Substitutions in an antibody Fv against acyl carrier protein

Target, acyl carrier protein from Escherichia coli: MVNREIVMDYILSCLQDLVENGVEIKPDSDLVNDLGLESIKVMDLLMMLEYRFDISIPINILLDVKTPAQLMETLLPWLENK

Starting design, an antibody Fv with heavy chain H: and light chain L: (each numbered sequentially; target residues carry no prefix): VH: EVKLEESGGGLVQPGGSMKLSCAASGFKSNFNLMDWVRQSPEKGLEWVAEIQQGKKGIAIHYAESVKGRFTVSRDDSKSSVYLQMNSLRAEDTGIYYCSGEFFEYWGQGTLVTVSA VL: QVVLTQSPGIMSASPGEKVTITCSASSSVSYVYWFQQKPGTSPKLWIYSTSNLASGVPARFRGSGSGTSYSLTISRMEAEDAATYYCQQSSPKTTTFGGGTKLEIK

Predicted complex (target, then binder):
Amino acid sequence: MVNREIVMDYILSCLQDLVENGVEIKPDSDLVNDLGLESIKVMDLLMMLEYRFDISIPINILLDVKTPAQLMETLLPWLENK
Amino acid sequence: EVKLEESGGGLVQPGGSMKLSCAASGFKSNFNLMDWVRQSPEKGLEWVAEIQQGKKGIAIHYAESVKGRFTVSRDDSKSSVYLQMNSLRAEDTGIYYCSGEFFEYWGQGTLVTVSA
Amino acid sequence: QVVLTQSPGIMSASPGEKVTITCSASSSVSYVYWFQQKPGTSPKLWIYSTSNLASGVPARFRGSGSGTSYSLTISRMEAEDAATYYCQQSSPKTTTFGGGTKLEIK
């Protein structure tokens, strides 16, 4: 069953692949300011999530997302509708 | 309830081939992600492969030790996942498990013995 | 790829003793899962997302850690806790298990 913890774990594992080695990744890390992700890498993250959870994520629901925790919270309603 | 059941194991000589099956039954949710994990006394648990299939397409990943020799596939009409193993080596000997739902469900395993 | 190193490889504990098993990652990771396995049975998900006990796991178990250092702790060893414990972590393309820690009852 997909739950908050599994979603968060996957987001963090994707960030582990996308972020420079040695950078600490926390649920409250700012994707841009703390983790250094540029918009192309954020789009890569979104594609990985769409693929893993078999969903289509409209970009507009992500306009205010700055952290992995915010991303997880924003995605949960889309996963519950599956 | 959800059940995963592996089959197809047995004795095979080095260089031989074998195909394992994993039948999923009793589930109410879609098994989008399935994994093969093997176990030997020497190495413990060792991840072998994953297969994810959904509307966005298919994603398949292999452990480096089996890449090029093993192929994972699925048949959704039979709720089954398969592991085709070619060019088998002694170090491939072990119990092969299928696992689903982020390792929450495990089958009982099927023994593969690669020996001359 | 991330390598998970468990320590110790084998240990014994008397009933009532506190047990700590460690899992060391070759580079920083954000979480580990733990699995319990008894002889002749399949692995069972025991602790997920570092610190959450799976359904049916006794409250004496605890998971903790961050970065490169994670642990599984049993506050008071029970005979039924004798098993092999594996830590596990995944990236989007690979999954890695630790080598296991065999925990025996004295």

Structures and outcomes alike are computed by a structural model; they are plausible, but no experiment has confirmed them.

1. The first variant carries H:L33→K + H:G57→V + L:S30→N + L:S49→H. In the starting design, H:L33 (CDR-H1) rests on target residue R52, and H:G57 (CDR-H2) has no lasting contact. L:S30 (CDR-L1) lies against L12, while L:S49 (CDR-L2) touches E5 and hydrogen-bonds to D9. The variant is predicted to bind worse, so the starting design remains the working design. The model settles on no reliable pose, leaving the new contacts unknown. One likely factor is the lysine at H:33, which would put a positive charge near R52.

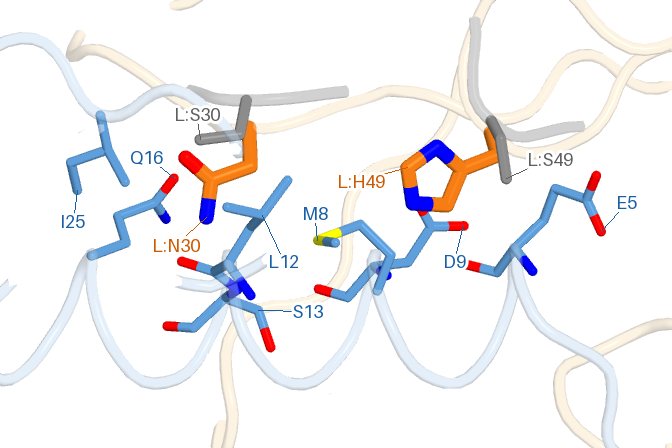
Close-up of L:S49→H and L:S30→N, with the variant laid onto the earlier design's pose, near target residues E5, D9 and L12; old side chains are gray, new ones orange and target residues blue. Throughout, dashed lines are the polar contacts of just the one model drawn; the text goes by what most predictions agree on, which may be fewer bonds.

2. Next come H:N32→M + H:G54→Q + H:I58→V + L:Y33→W. H:N32 (CDR-H1) and H:G54 (CDR-H2) each graze D54, and H:I58 (CDR-H2) has no steady partner. L:Y33 (CDR-L1) both rests on D9 and hydrogen-bonds to it. This combination comes out far behind in the prediction and is dropped. Again no dependable pose emerges. Tryptophan at L:33 lacks the tyrosine's hydroxyl, which may cost the bond to D9.

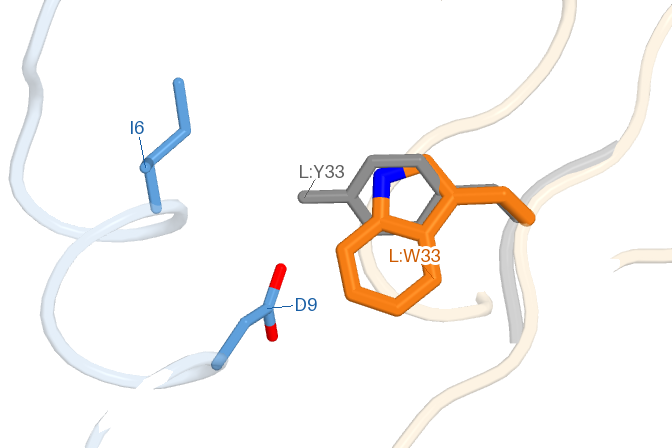
Close-up of L:Y33→W, with the variant laid onto the earlier design's pose, beside target residues I6 and D9.

3. This variant changes two light-chain positions, L:V29→I + L:S91→R. L:V29 (CDR-L1) lies against Q16, and L:S91 (CDR-L3) only brushes S13 and D17. The pair is predicted to be helpful, and the variant becomes the working design. L:R91 now forms a salt bridge with D17 and both touches and hydrogen-bonds to Q16; L:I29 merely grazes Q16, and the unchanged L:S30 gains a hydrogen bond to it. Arginine's positive charge probably suits acidic D17.

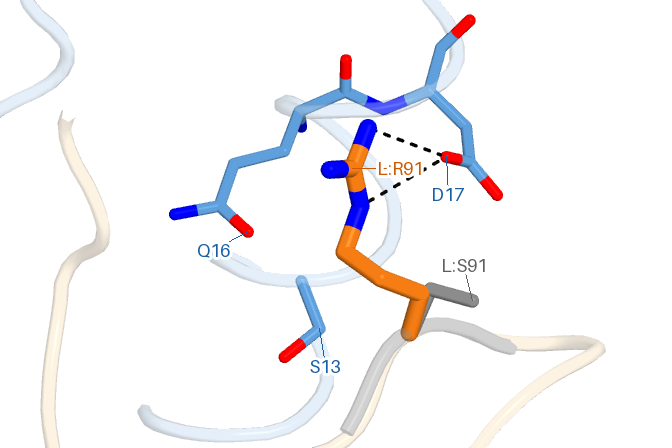
Close-up of L:S91→R beside target residues S13, Q16 and D17.

4. The substitutions here are H:K56→R + H:F102→V + L:Y33→S + L:S49→E. H:K56 (CDR-H2) lies along E50 and Y51 and pairs in charge with E50, while H:F102 (CDR-H3) covers V2, I6, R52 and F53. L:Y33 touches I6 and hydrogen-bonds to D9; L:S49 touches E5 and also bonds to D9. The variant is predicted to bind far worse, and the working design stands. Its pose is unreliable. Glutamate at L:49 would probably be repelled by acidic E5 and D9.

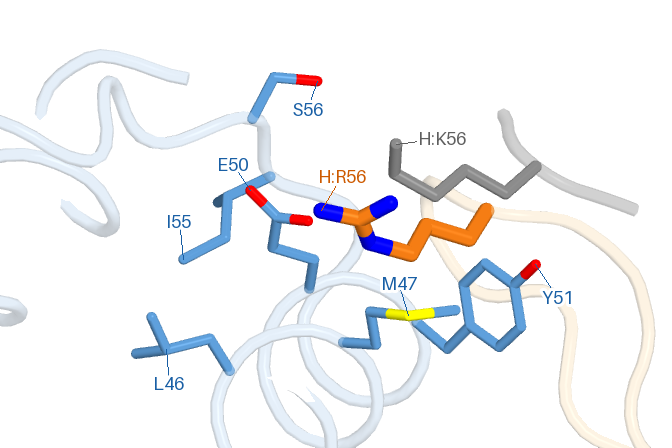
Close-up of H:K56→R, with the variant laid onto the earlier design's pose, near target residues E50, Y51 and S56.

5. Four positions change together: H:N32→H + H:G54→S + H:K55→R + L:S30→N. H:N32 grazes D54 and K82, H:G54 grazes D54, and H:K55 (CDR-H2) makes a backbone hydrogen bond to D54. L:S30 rests on L12 and hydrogen-bonds to Q16. The variant comes out ahead in the prediction and is carried forward. H:R55 keeps its backbone bond and adds a salt bridge with D54, a side-chain hydrogen bond to that residue's backbone, and contact with I55. H:S54 now lies against Y51 and D54, L:N30 keeps both contacts, and H:H32 has none that lasts. Arginine's charge likely favors D54, even with K82 nearby.

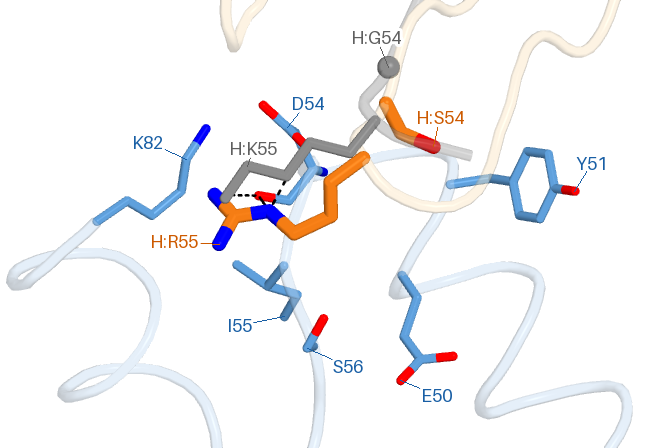
Close-up of H:K55→R and H:G54→S near target residues Y51, D54, I55 and K82.

6. This variant combines H:N30→M + L:Y48→W + L:N52→V. H:N30 (CDR-H1) has no steady target contact. L:Y48, a framework residue, hydrogen-bonds to N3, and L:N52 (CDR-L2) skims E5. The prediction places the variant far behind, so it is set aside. With no trustworthy pose, the contacts cannot explain the loss; bulkier tryptophan at L:48 may simply fit poorly.

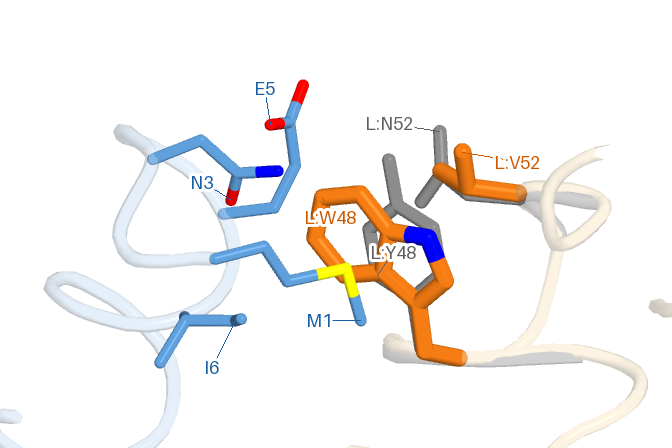
Close-up of L:Y48→W and L:N52→V, with the variant laid onto the earlier design's pose, near target residues M1, N3 and E5.

7. Two substitutions are paired, H:R55→I + L:N30→D. H:R55 holds D54 through a salt bridge and hydrogen bonds and also touches I55, while L:N30 rests on L12 and hydrogen-bonds to Q16. Together they are predicted to be very harmful, and the working design is kept. The model finds no convincing pose. Isoleucine has no charge to offer D54, a probable part of the loss.

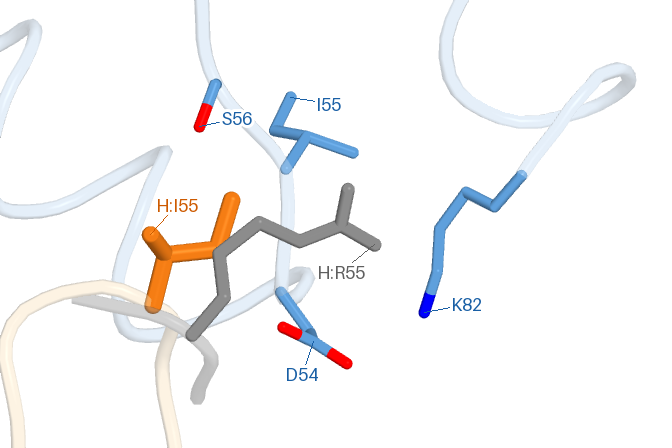
Close-up of H:R55→I, with the variant laid onto the earlier design's pose, near target residues D54, I55, S56 and K82.

8. The changes are H:E50→Q + H:F102→H + L:Y33→F + L:S49→W. H:E50 (CDR-H2) forms a salt bridge with R52, and H:F102 covers V2, I6, R52 and F53. L:Y33 hydrogen-bonds to D9, as does L:S49, which also touches E5. Far weaker binding is predicted, and nothing is carried forward. No reliable pose shows the replacements at work. Glutamine at H:50 is neutral, so it probably answers R52 less well.

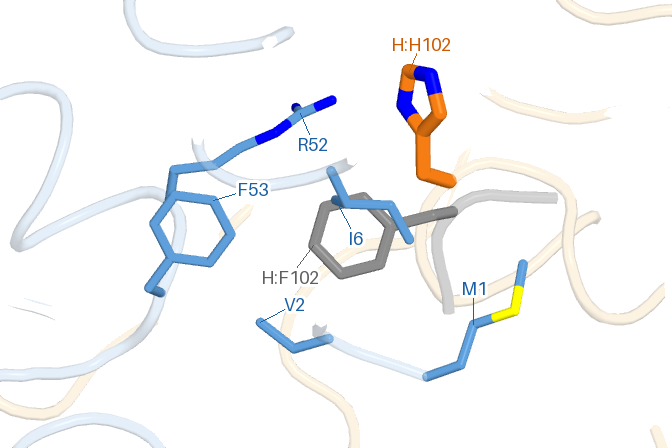
Close-up of H:F102→H, with the variant laid onto the earlier design's pose, near target residues V2, I6, R52 and F53.

9. Here H:L33→G + H:S54→R + L:Y31→S are combined. H:L33 rests on R52, H:S54 on Y51 and D54, and L:Y31 (CDR-L1) on D9, with a hydrogen bond to S13. The variant is predicted to bind far worse than the working design, which is retained. H:G33 makes no lasting contact, H:R54 lies against Y51 and hydrogen-bonds to its backbone, and L:S31 hydrogen-bonds to D9. Nearby, H:E50 loses its salt bridge with R52, and H:Q52 (CDR-H2) loses its contacts there. Glycine, lacking a side chain, likely leaves R52 less well covered.

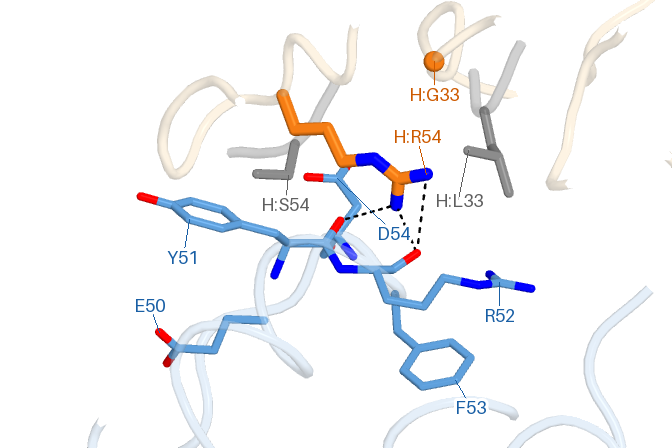
Close-up of H:S54→R and H:L33→G near target residues Y51, R52 and D54.

10. The next variant holds H:I58→R + L:R91→N. H:I58 grazes Y51; L:R91 touches Q16 and forms a salt bridge with D17. It falls far behind in the prediction, leaving the working design in place. H:R58 still only grazes Y51, and L:N91 has no steady contact, although L:N30 gains a hydrogen bond to the backbone of L12. Losing the positive charge opposite D17 is a likely contributor.

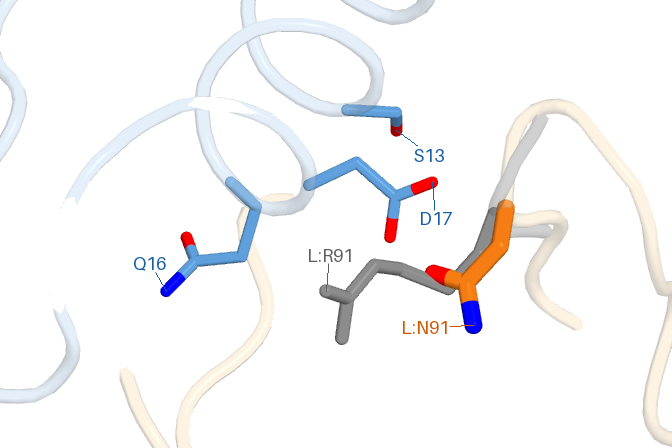
Close-up of L:R91→N beside target residues S13, Q16 and D17.

11. Three heavy-chain substitutions follow: H:N30→Y + H:E50→W + H:G57→Y. H:N30 has no lasting contact, H:E50 forms a salt bridge with R52, and H:G57 skims Y51. The variant is predicted to be much the weaker binder and is not kept. The pose shifts: H:W50 lies against Y51 and H:Y57 against Y10, while H:Y30 still finds no partner. H:S54 loses Y51, and H:R55 loses some of its hold on D54. Tryptophan cannot replace glutamate's charge pairing with R52, which probably matters here.

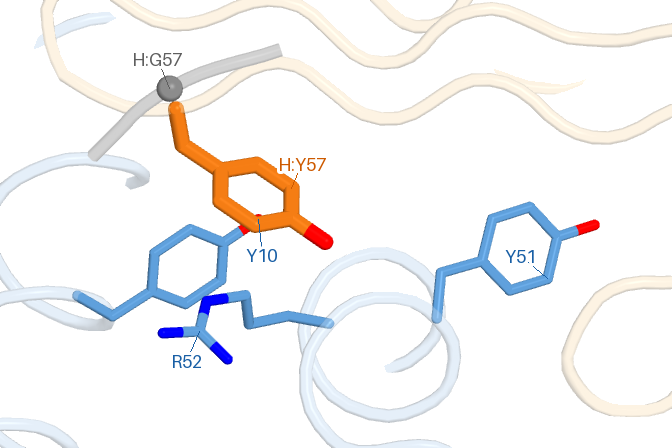
Close-up of H:G57→Y, with the old binder laid onto the new pose, near target residues Y10, Y51 and R52.

12. This trial tests H:E50→Q + H:S54→M + H:F102→W + L:P92→M. H:E50 pairs with R52, H:S54 rests on Y51 and D54, and H:F102 covers V2, I6, R52 and F53. L:P92 (CDR-L3) lies against S13, C14 and D17. The prediction is far worse, and the working design does not change. No pose is dependable enough to read new contacts. The larger side chains at H:54, H:102 and L:92 may be hard to accommodate.

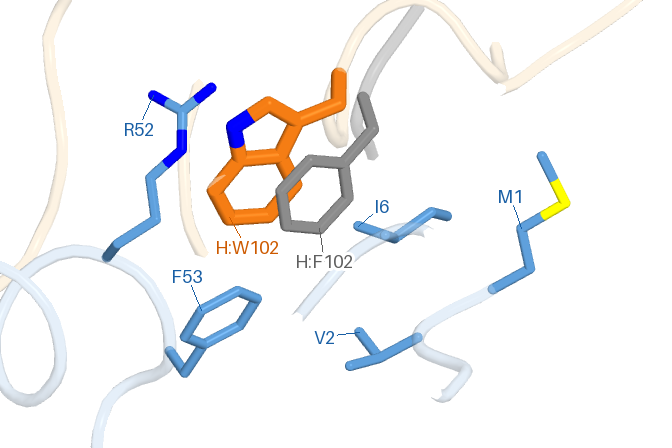
Close-up of H:F102→W, with the variant laid onto the earlier design's pose, near target residues V2, I6, R52 and F53.

13. The substitutions are H:N30→D + H:R55→K + H:K56→R + L:R91→S. H:N30 makes no steady contact, and H:R55 grips D54 and touches I55. H:K56 lies along E50, Y51 and S56, with a salt bridge to E50 and a backbone hydrogen bond to Y51; L:R91 touches Q16 and pairs with D17. The variant comes out behind in the prediction and is discarded. H:K55 keeps its salt bridge and backbone bond to D54 but loses the other contacts. H:R56 keeps E50 and reaches M47, yet gives up its backbone bond to Y51. L:S91 only skims S13 and D17, and H:D30 remains without a partner. Uncharged serine probably serves D17 less well than arginine.

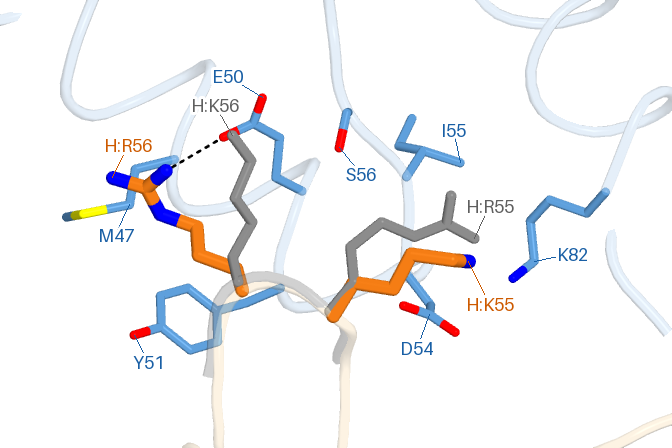
Close-up of H:K56→R and H:R55→K near target residues M47, E50, Y51 and D54.

14. Four more changes are made at once: H:S54→R + L:N30→R + L:S49→D + L:P92→L. H:S54 rests on Y51 and D54, and L:N30 on L12, with a hydrogen bond to Q16. L:S49 touches E5 and hydrogen-bonds to D9, while L:P92 lies against S13, C14 and D17. The combination is predicted to be severely harmful, so the working design holds. Its pose cannot be trusted. Aspartate at L:49 would bring a negative charge towards E5 and D9, a plausible source of repulsion.

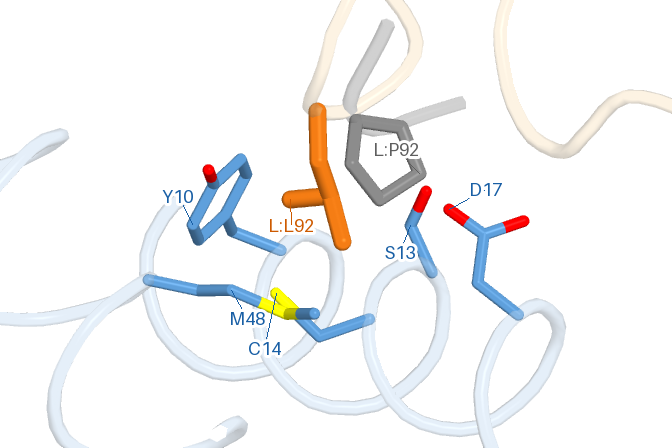
Close-up of L:P92→L near target residues S13, C14, D17 and M48.

15. This variant contains H:Q52→V + H:R55→F + L:S28→Y + L:Y31→D. H:Q52 rests on R52 and hydrogen-bonds to its backbone, and H:R55 grips D54. L:S28 (CDR-L1) makes a backbone hydrogen bond to Q16, while L:Y31 touches D9 and hydrogen-bonds to S13. Binding is predicted to be far worse, and the variant is rejected. The binder adopts a different pose, with H:V52 against Y51, H:F55 against R52, L:D31 grazing M43 and L:Y28 without a steady contact. Phenylalanine cannot supply the charge that H:R55 offers D54, which may help explain the loss.

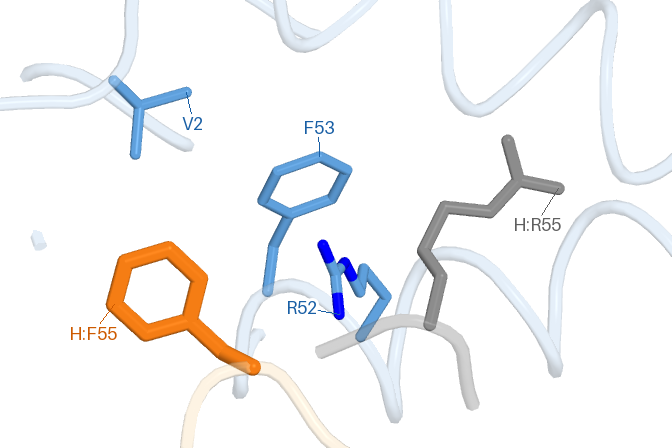
Close-up of H:R55→F, with the old binder laid onto the new pose, near target residues V2, R52 and F53.

16. Three light-chain positions change, L:S28→H + L:Y31→H + L:S90→V. L:S28 makes a backbone hydrogen bond to Q16, L:Y31 touches D9 and hydrogen-bonds to S13, and L:S90 (CDR-L3) makes a backbone hydrogen bond to S13. The variant is predicted to bind better and becomes the working design. Both backbone bonds survive; L:V90 also rests on Y10, and L:H31 keeps D9 but loses its bond to S13. L:N30 exchanges Q16 for hydrogen bonds to S13 and the backbone of D9, while H:K56 gains one to S56. Valine's apolar side chain probably suits the ring of Y10.

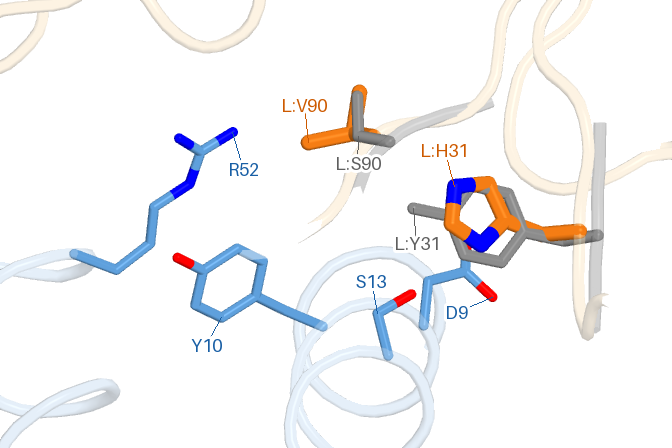
Close-up of L:Y31→H and L:S90→V near target residues D9, Y10 and S13.

17. The last variant joins H:K56→R + L:N30→D + L:S49→Y. H:K56 spans E50, Y51 and S56, with a salt bridge to E50. L:N30 rests on L12 and hydrogen-bonds to S13 and the backbone of D9; L:S49 touches E5 and hydrogen-bonds to D9. It finishes far behind in the prediction and is not adopted. The binder takes up a different pose: L:D30 hydrogen-bonds to S56 and touches P58, and L:Y49 lies against M43, M47 and I59. H:R56 now sits near R52, where like charges probably disfavor it, though the contacts do not show which substitution displaces the binder.

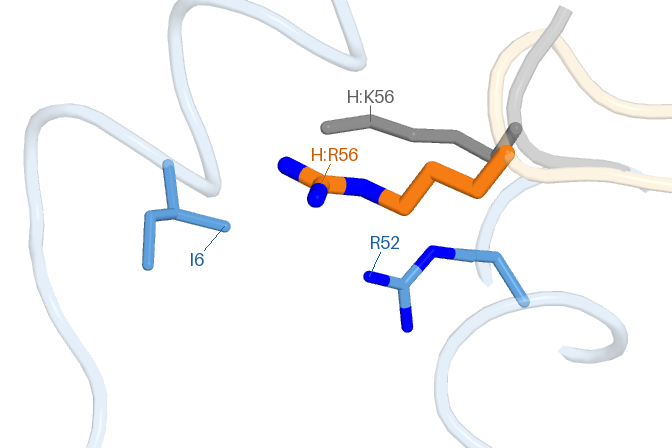
Close-up of H:K56→R, with the old binder laid onto the new pose, near target residues I6 and R52.

The best design overall is therefore the variant from paragraph 16, predicted to bind far better than the starting design: VH: EVKLEESGGGLVQPGGSMKLSCAASGFKSNFHLMDWVRQSPEKGLEWVAEIQQSRKGIAIHYAESVKGRFTVSRDDSKSSVYLQMNSLRAEDTGIYYCSGEFFEYWGQGTLVTVSA VL: QVVLTQSPGIMSASPGEKVTITCSASSHINHVYWFQQKPGTSPKLWIYSTSNLASGVPARFRGSGSGTSYSLTISRMEAEDAATYYCQQVRPKTTTFGGGTKLEIK

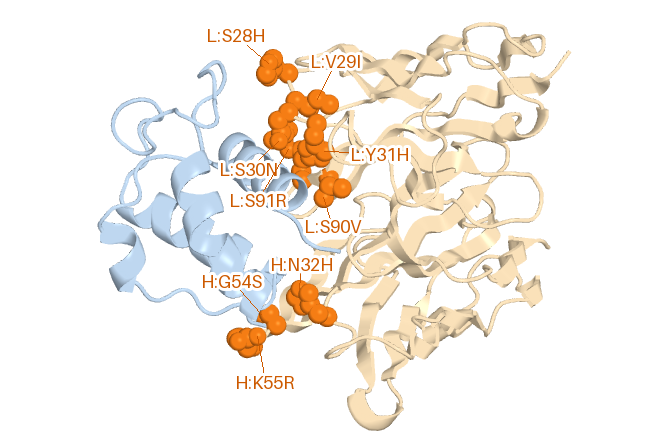
The whole final complex, with the target pale blue, the binder pale orange and the side chains that differ from the start shown as orange spheres.

What this target wants from a binder, as far as the predictions show, is charge matched residue by residue. On the heavy chain they favor a negative side chain at H:50 for R52, arginine at H:55 for D54 and lysine at H:56 for E50. Arginine at H:56 appears only in losing combinations, even where it keeps the salt bridge. Small serine is favored at H:54, an apolar leucine at H:33, glutamine at H:52 and phenylalanine at H:102, where valine, histidine and tryptophan all accompany large losses.

On the light chain, the predictions favor arginine at L:91 for D17, tyrosine at L:33 and small, polar serine at L:49 for D9, and asparagine at L:30. They also favor valine at L:90 beside Y10, histidine at L:31 and proline at L:92.

The changes to avoid are added negative charge at L:30 or L:49, near D9, loss of the charges at H:50, H:55 or L:91, and bulk at H:54 or L:49. Because every variant combines several substitutions, these are leanings rather than isolated effects.